Mutating a nanobody against KhpA

The target is the RNA-binding protein KhpA from Clostridia, possibly a single domain of it: MADLNKLLTDISRSIVDDPDGVTVTEISNENGTVCFELNVSENDVGKVIGRHGRIAKAIRMVMKAAASTEGKRVSVDIR

The starting binder is a nanobody (VHH): QVQLQESGGGLVEAGGSLRLSCLGSGLGIYFRYMGWFRQAPGKEREFVASILIYGPGENYADSVKGRFTISRDNAKNTVYLQMSSLKPEDTAVYYCAGYYPEDLFVWGQGTQVTVSS

Here is the predicted structure of the unmutated complex.
């Protein structure tokens, strides 16, 4: 199984200005769906969302592709 | 225009090896994150491996751990996927994707890998 927490952490740290401010928390893992909460430094929230939500969409697309190899679904809540 | 171009695909026998390359190009190109994905006919695109361009940060799908190695040559803005112990199940179009600063996530056009038994 791909380490989905590590993947989300690594890609998020590549996007933000403050990599040490990135935390990924697994909120739930039930019924074949894994839910993560992504926290970043206050000044980095805009970077992980991106203009018109484009970066958030890309992050979710990558996470979907990674989760699907294991027959799972994933959701990412950006805080 | 920012682009990613894959190369190195081809036909190989089961148990064989291939090395894929993903070259970033365009004005002032600099990718912070690059990854490999693959898509077999009729299937959803799946994750294979990814790497941060600076620092540790390799990730692998379980199906390829121990067989594939992702690496980088930052001077050439290139990421490689060394594939070994190839299986027919690895047959797919392999895509690279990457995060380019200024809010851009880019996909390449793909390179075909075919593993015969």
């Amino acid at each position: 199984m791909a380490d989905l927490n590590k993947l989300l952490t690594d890609i998020s740290r590549s996007i933000v200005d403050d990599p040490d401010g990135v935390t990924v928390t697994e909120i739930s893992n039930e019924n074949g769906t894994v839910c993560f909460e992504l926290n970043v430094s206050e000044n980095d929230v805009g970077k992980v969302i991106g203009r018109h939500g484009r970066i958030a969409k890309a992050i979710r697309m990558v996470m979907k592709a990674a989760a699907s190899t294991e027959g799972k679904r994933v959701s990412v809540d950006i805080r | 225009q920012v682009q990613l171009q894959e190369s190195g695909g081809g036909l190989v026998e089961a148990g064989g090896s291939l090395r894929l390359s993903c070259l970033g190009s365009g004005l002032g190109i600099y990718f912070r994150y690059m990854g490999w994905f693959r898509q077999a006919p009729g299937k959803e695109r799946e994750f294979v491996a990814s790497i941060l361009i600076y620092g540790p940060g390799e990730n692998y799908a379980d199906s390829v751990k121990g067989r594939f190695t992702i690496s980088r040559d930052n001077a050439k803005n290139t990421v490689y996927l060394q594939m070994s112990s190839l299986k027919p199940e690895d047959t797919a179009v392999y895509y690279c994707a990457g995060y380019y600063p200024e809010d851009l996530f880019v996909w390449g056009q793909g390179t075909q890998v075919t593993v015969s038994s």

The site is mostly helical. Target Lys6, Leu7, Asp10, Ile11, Ser14 and Ile15 form one side, and a stretch from Ile55 to Glu70 forms the other, with loop residues Gly50 and Arg51 nearby. Numbering runs sequentially along each chain, with no antibody scheme. All structures and outcomes here are computed, and none has been tested by experiment. Each design mutates the template, meaning the best binder so far, and is compared with it.

1. R32M and N59D alter the binder's CDR1 and CDR2. Arg32 rests against target Ser14, while Asn59 lies along target Lys6 and Leu7, hydrogen bonding to the Leu7 backbone and to Asp10. The variant's predicted grip on the target is far looser than before. No reliable binding arrangement emerges. Aspartate plausibly replaces a hydrogen bond to Asp10 with charge repulsion, though R32M may contribute.

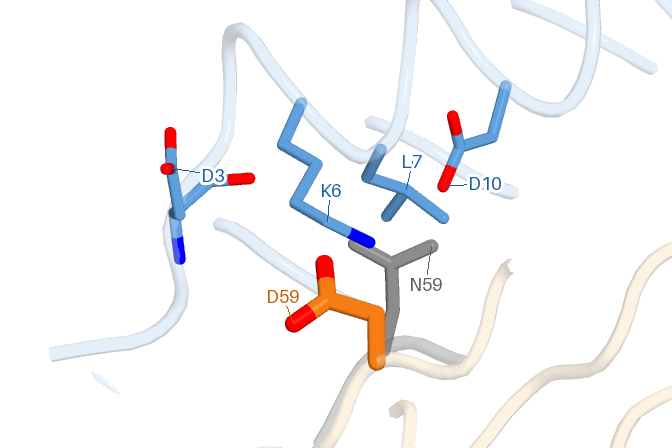
N59D is overlaid on the template's pose near target Lys6, Leu7 and Asp10, with the old side chain gray, the new one orange and target residues blue. The close-ups each come from a single predicted structure, whose polar contacts are dashed; some don't hold up in repeat predictions, and the text doesn't count them.

2. N59Y changes the same asparagine, and Y99F removes the hydroxyl from a CDR3 tyrosine that contacts target Ile15 and Ile55. Compared with the template, the pair is predicted to reduce affinity. Tyr59 still bonds to target Asp10, and Phe99 adds contact with target Ile11, Ala58 and Ile59. However, binder Phe47 and Glu58 lose backbone hydrogen bonds to target Ala65 and Lys6, so the new packing may come at the cost of fit elsewhere.

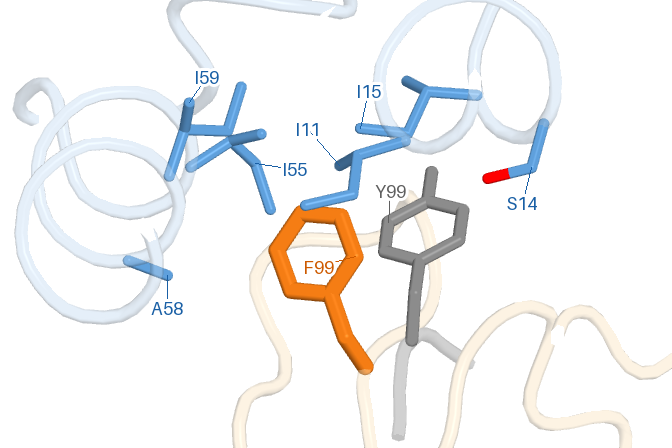
Y99F is shown among target Ile11, Ile15, Ile55, Ala58 and Ile59.

3. L52I reshapes a CDR2 leucine lying against target Asp10, and N59D replaces the asparagine bonded to that residue. Predicted affinity falls far below the template's, and the complex cannot be modelled with confidence. Sharing this result with design 1 casts suspicion on Asp59.

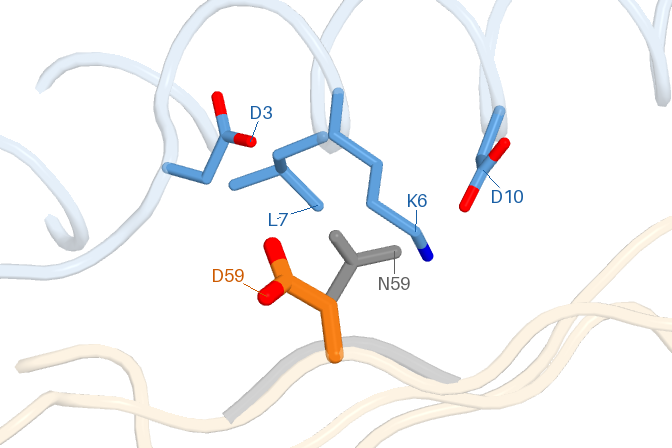
N59D is overlaid on the template's pose beside target Lys6, Leu7 and Asp10.

4. G57T enlarges a CDR2 glycine that only grazes target Lys6 and Asp10, while Y99L replaces the ring touching target Ile15 and Ile55. Modelled affinity decreases relative to the template. Thr57 remains marginal, Leu99 keeps Ile15 but loses Ile55, and binder Phe105 leaves target Ile11. Leucine may be too small to span this hydrophobic patch.

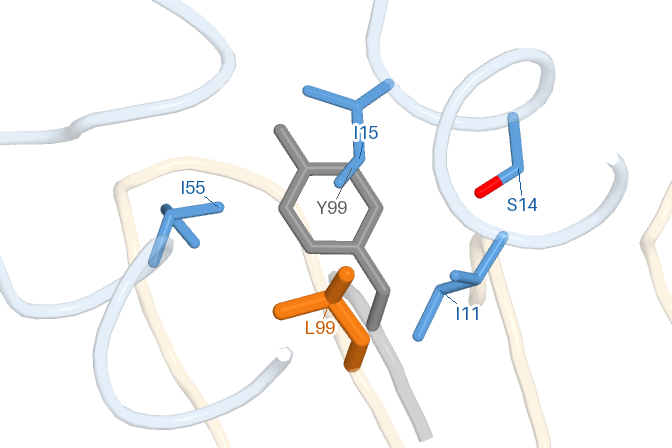
Y99L is shown with target Ile11, Ser14, Ile15 and Ile55.

5. L52Q and N59D change the leucine that leans on target Asp10 and the asparagine that bonds to it. What this variant does to predicted binding is reduce it sharply, leaving no trustworthy pose. Asp59 has now fared badly with three different partners, which supports repulsion from Asp10, although it is never tested alone.

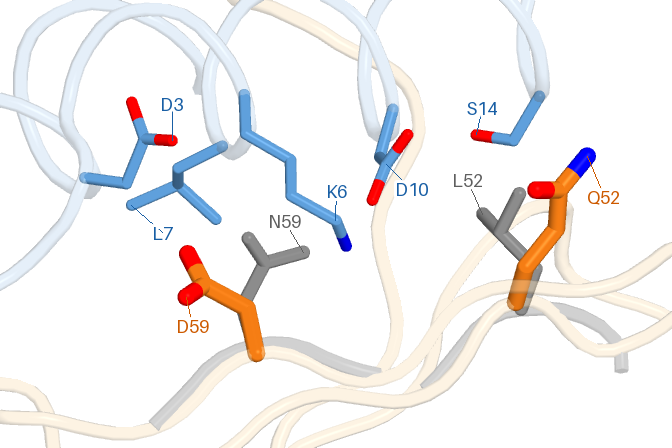
N59D and L52Q are overlaid on the template's pose near target Lys6, Leu7, Asp10 and Ser14.

6. R32N shortens the residue against target Ser14, and S50Y enlarges a CDR2 serine that just brushes target Leu7. The modelled grip is looser than the template's. Asn32 bonds to the Ser14 backbone, and Tyr50 meets Leu7 and bonds to target Lys6 and Asp10. Yet binder Phe47 loses Leu7 and Ala65, including its backbone hydrogen bond, suggesting that the new ring crowds a useful framework contact.

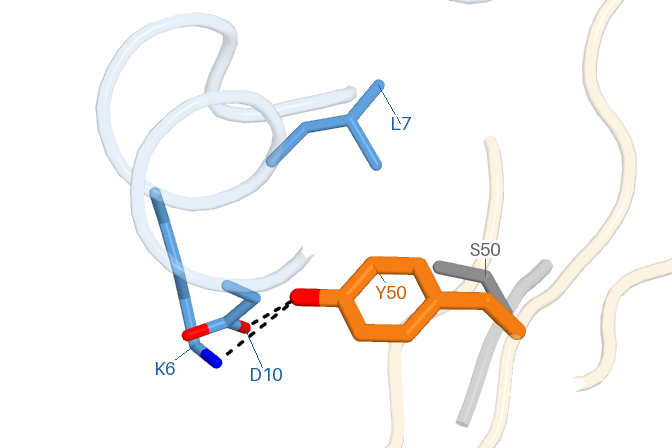
S50Y is shown beside target Lys6, Leu7 and Asp10.

7. R32Y puts a ring at the position touching target Ser14, and D103K reverses the charge of a CDR3 residue against target Gly50 and Ile55. Together they are predicted to reduce affinity greatly, and the binder's placement becomes uncertain. Lysine probably suits this area poorly because target Lys47, Arg51 and Arg54 are also positive, but Tyr32 could share responsibility.

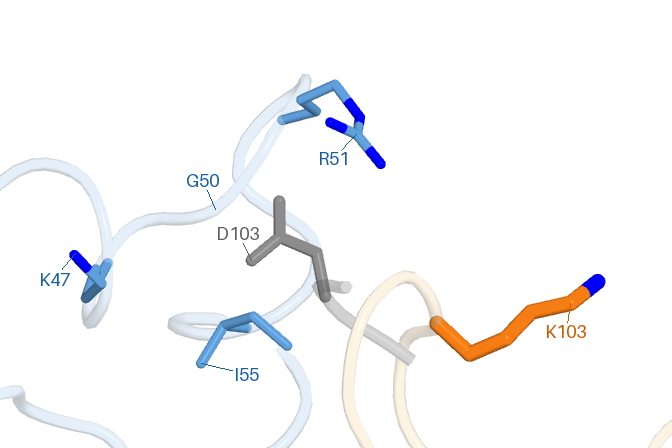
D103K is overlaid on the template's pose near target Lys47, Gly50, Arg51 and Ile55.

8. G57N replaces the glycine skimming target Lys6 and Asp10, and E102G removes a CDR3 glutamate with no stable target contact. Predicted affinity improves, and this design becomes the template. Asn57 only grazes Lys6, and Gly102 only grazes target Arg51. The neighboring binder Asp103, however, now forms a salt bridge with Arg51 and a hydrogen bond to its backbone. Glycine's flexibility may let the loop settle there, though the two mutations cannot be separated.

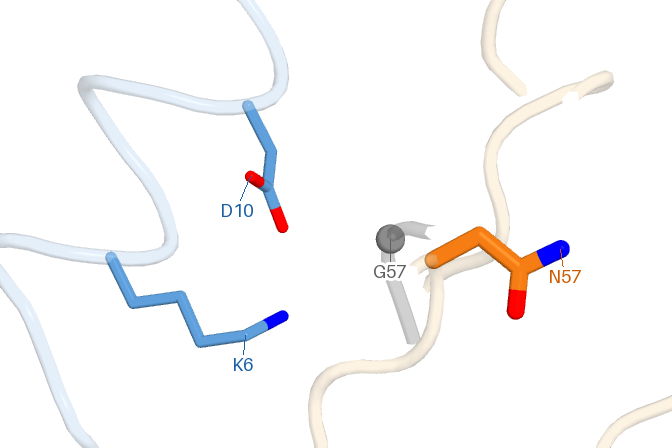
G57N is shown near target Lys6 and Asp10.

9. Y33R replaces a CDR1 ring against target Ile11, and Y99D replaces the ring that now spans target Ser14, Ile15 and Ile55. Computed affinity decreases steeply from the template's, and no convincing complex forms. Both mutations bring charge to largely hydrophobic surface, where shedding water would be costly.

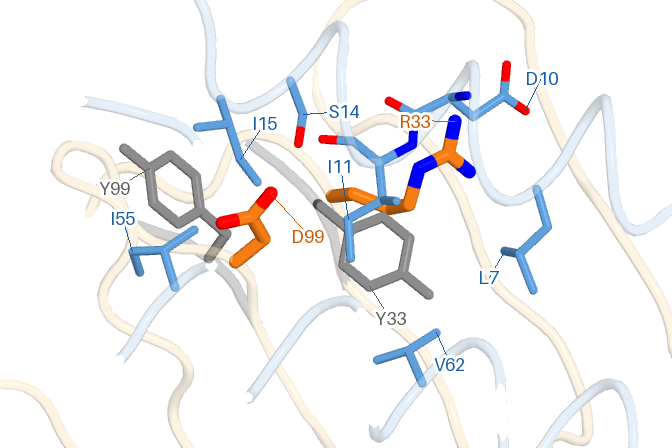
Y99D and Y33R are overlaid on the template's pose near target Ile11, Ser14, Ile15 and Ile55.

10. L52V trims the leucine on target Asp10, while D103L replaces the aspartate that pairs with target Arg51 and touches Gly50 and Ile55. The predicted effect is to reduce binding. Val52 keeps its contact, but Leu103 trades its old partners for target Lys47. Losing the polar link to Arg51 is the likelier cause.

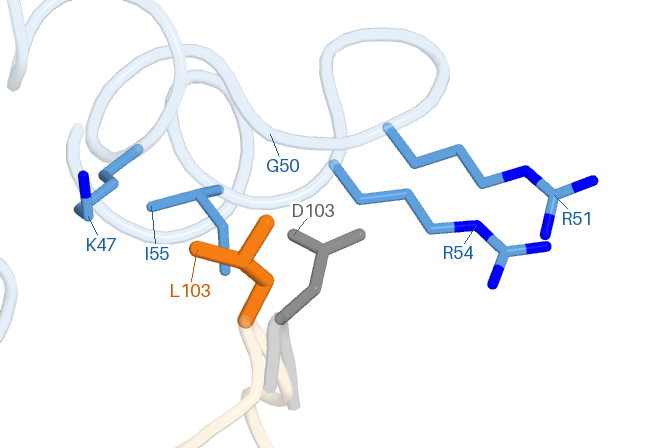
D103L is shown with target Lys47, Gly50, Arg51 and Ile55.

11. Y33F removes the hydroxyl from the ring on target Ile11, and N59Y enlarges the asparagine that touches target Leu7 and bonds to Asp10. The predicted grip is much looser than the template's, with no dependable pose. Tyr59 also appears in the weaker design 2, so its bulk is a suspect, but without contacts to inspect the cause stays open.

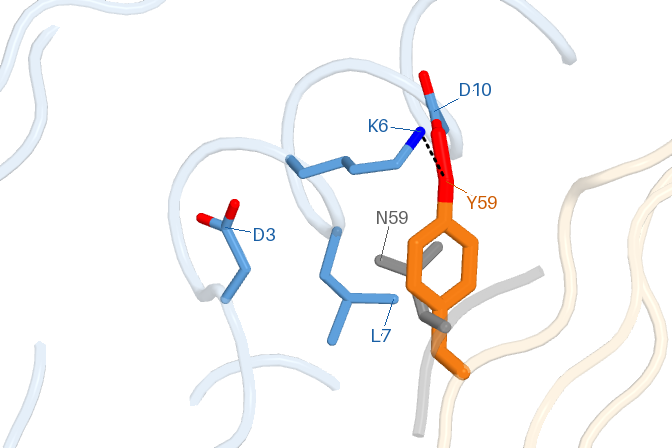
N59Y is shown near target Lys6, Leu7 and Asp10.

12. R32K replaces an arginine that now bonds to the backbone of target Ser14, and Y99R replaces the ring over target Ser14, Ile15 and Ile55. The pair is predicted to reduce affinity severely, and its docking is unresolved. As in design 9, charge at position 99 probably suits the isoleucines poorly. Lysine may also fail to reproduce the bond from Arg32.

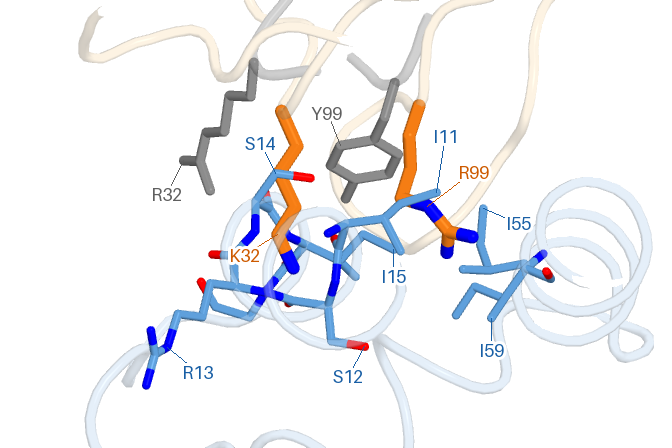
Y99R and R32K are overlaid on the template's pose near target Ser14, Ile15 and Ile55.

13. Y99R again changes the ring over target Ile15 and Ile55, while F105W enlarges a CDR3 ring against target Ile11, Ala58 and Val62. Modelled affinity is greatly diminished, and the binder finds no well-defined position. Arg99 could be enough to explain this, so the design says little about tryptophan.

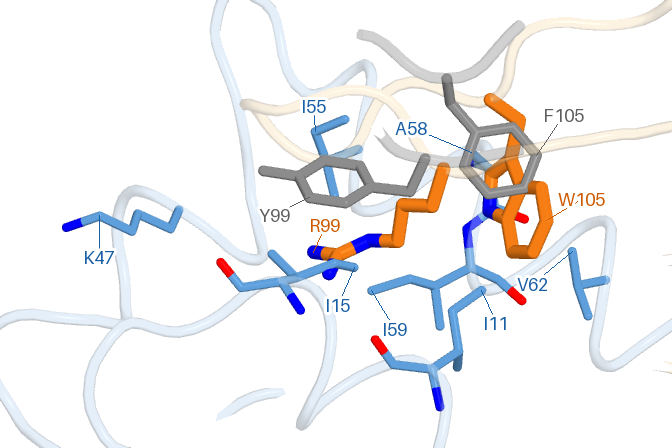
F105W and Y99R are overlaid on the template's pose among target Ile11, Ile15, Ile55, Ala58 and Val62.

14. N59L and D103W replace the binder's polar partners for target Asp10 and Arg51. Predicted affinity decreases sharply. Leu59 touches target Lys6 and Leu7 but cannot bond to Asp10 through its side chain, and Trp103 merely skims target Ile55. Binder Arg32, Glu58 and Asp62 also lose hydrogen bonds, suggesting that the two polar links help position the whole interface.

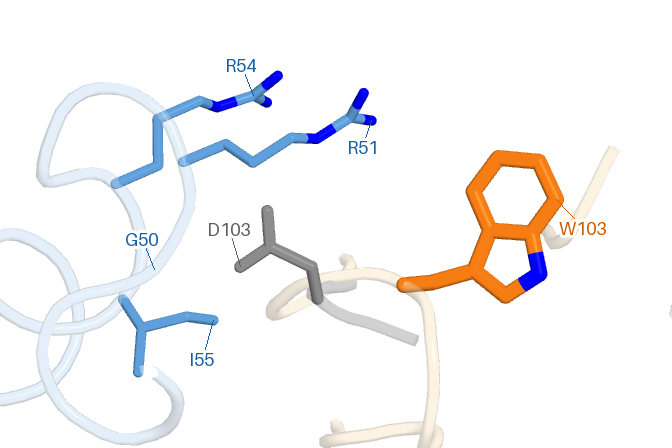
D103W is shown near target Gly50, Arg51, Arg54 and Ile55.

15. Y33F takes the hydroxyl off the ring against target Ile11, and P101R replaces a CDR3 proline that makes no lasting target contact. What the variant does to predicted binding is improve it greatly, and it becomes the template. Phe33 touches both target Leu7 and Ile11, while Arg101 has no stable partner. A fully nonpolar ring may suit that surface better, and removing proline may relax the loop, but neither effect is isolated. The result does shift suspicion in design 11 toward Tyr59.

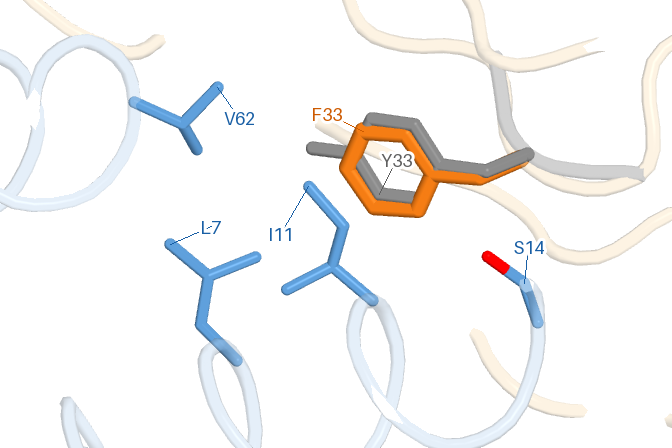
Y33F is shown with target Leu7, Ile11, Ser14 and Val62.

16. F31L changes a CDR1 residue without a persistent target contact, and L104G removes a CDR3 side chain that only brushes target Ile55. The computed grip is far looser than the template's. Leu31 stays clear of the target, and Gly104 remains marginal. Binder Arg101 gains a salt bridge to target Asp17, but Asp103 loses target Arg51 and Phe105 loses target Val62. One or both replaced residues probably support the binding loops.

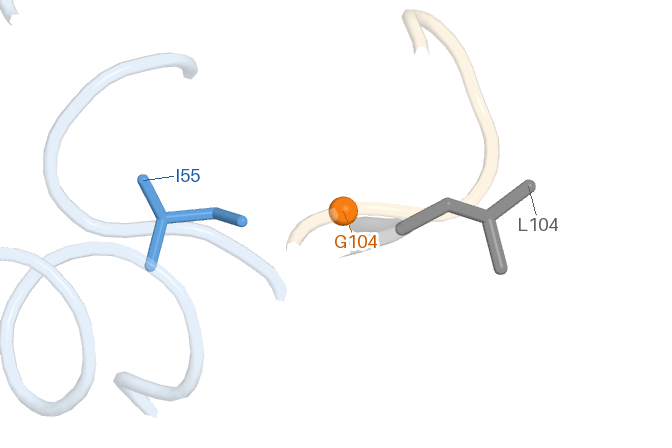
L104G is shown beside target Ile55.

17. M34V changes a CDR1 residue that does not regularly meet the target, and Y99L replaces the ring on target Ser14, Ile15 and Ile55. The pair is predicted to reduce affinity. Val34 makes no stable contact, Leu99 touches target Ile11 and Ile15, and binder Asp103 releases target Arg51. Leucine misses Ile55, as in design 4, again suggesting insufficient reach.

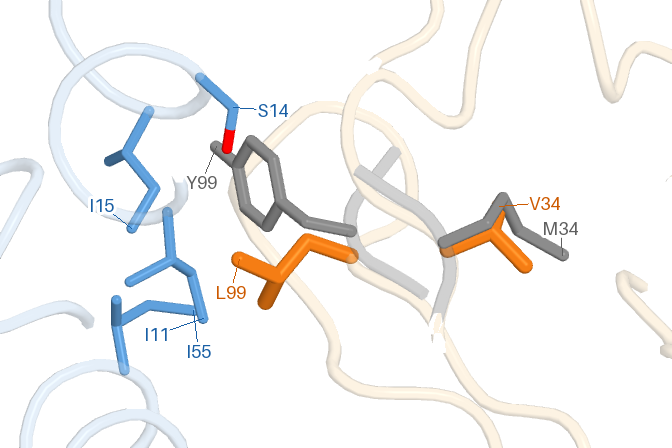
Y99L and M34V are shown with target Ile11, Ser14, Ile15 and Ile55.

18. D103L replaces the aspartate bonded to the backbone of target Arg51, and F105L shrinks the ring against target Ala58 and Val62. Predicted affinity drops far below the template's, and no credible pose remains. Design 10 stays docked with Leu103, so losing Phe105 probably adds to the damage, although the templates differ.

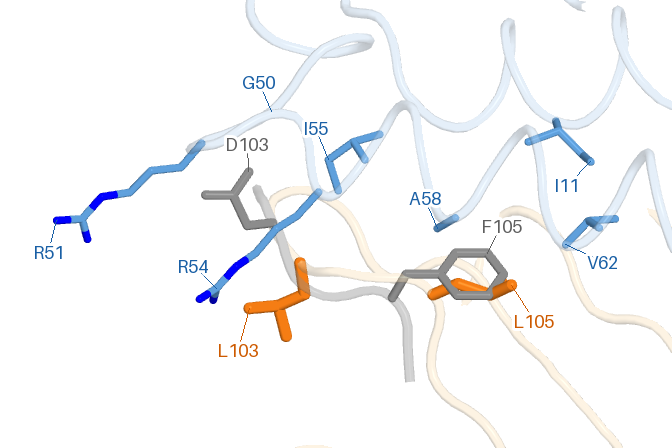
F105L and D103L are shown near target Arg51, Ile55, Ala58 and Val62.

The best binder overall is design 15, which carries Y33F, G57N, P101R and E102G. Its interface is modelled with confidence, and it is predicted to bind far better than the starting nanobody.

Its sequence is: QVQLQESGGGLVEAGGSLRLSCLGSGLGIYFRFMGWFRQAPGKEREFVASILIYGPNENYADSVKGRFTISRDNAKNTVYLQMSSLKPEDTAVYYCAGYYRGDLFVWGQGTQVTVSS

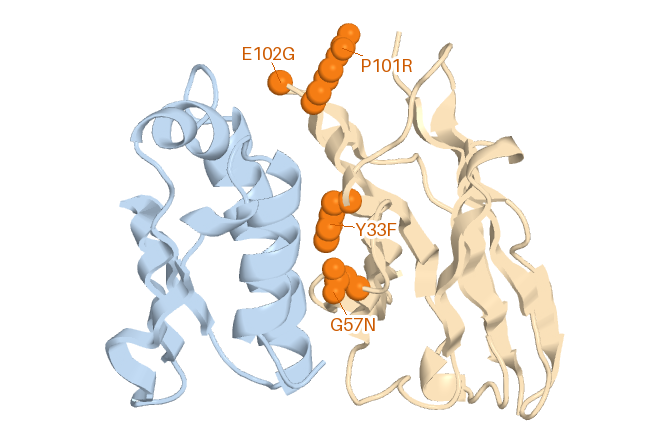
The final complex shows the target in pale blue, the binder in pale orange and the side chains that differ from the start as orange spheres.

The predictions favor aromatic rings over this target's hydrophobic helices: binder Phe33 on Leu7 and Ile11, Tyr99 on Ser14, Ile15 and Ile55, and Phe105 on Ala58 and Val62. Framework rings Phe37, Phe47 and Trp107, never mutated here, extend that cover to target Met61, Ala65 and Ala66. Around them, the predictions favor specific polar partners: binder Asn59 for target Lys6 and Asp10, Arg32 for the Ser14 backbone, and Asp103 for Arg51.

They disfavor charge at binder positions 33 and 99, leucine at 99, an acidic or bulky residue at 59, and a positive or hydrophobic residue at 103. They also count against new contacts that displace Phe47, and against trimming Phe31 and Leu104 together. Both predicted gains involve a mutation just before Asp103, making that part of CDR3 worth exploring. Because every design changes two residues, each of these preferences remains an inference.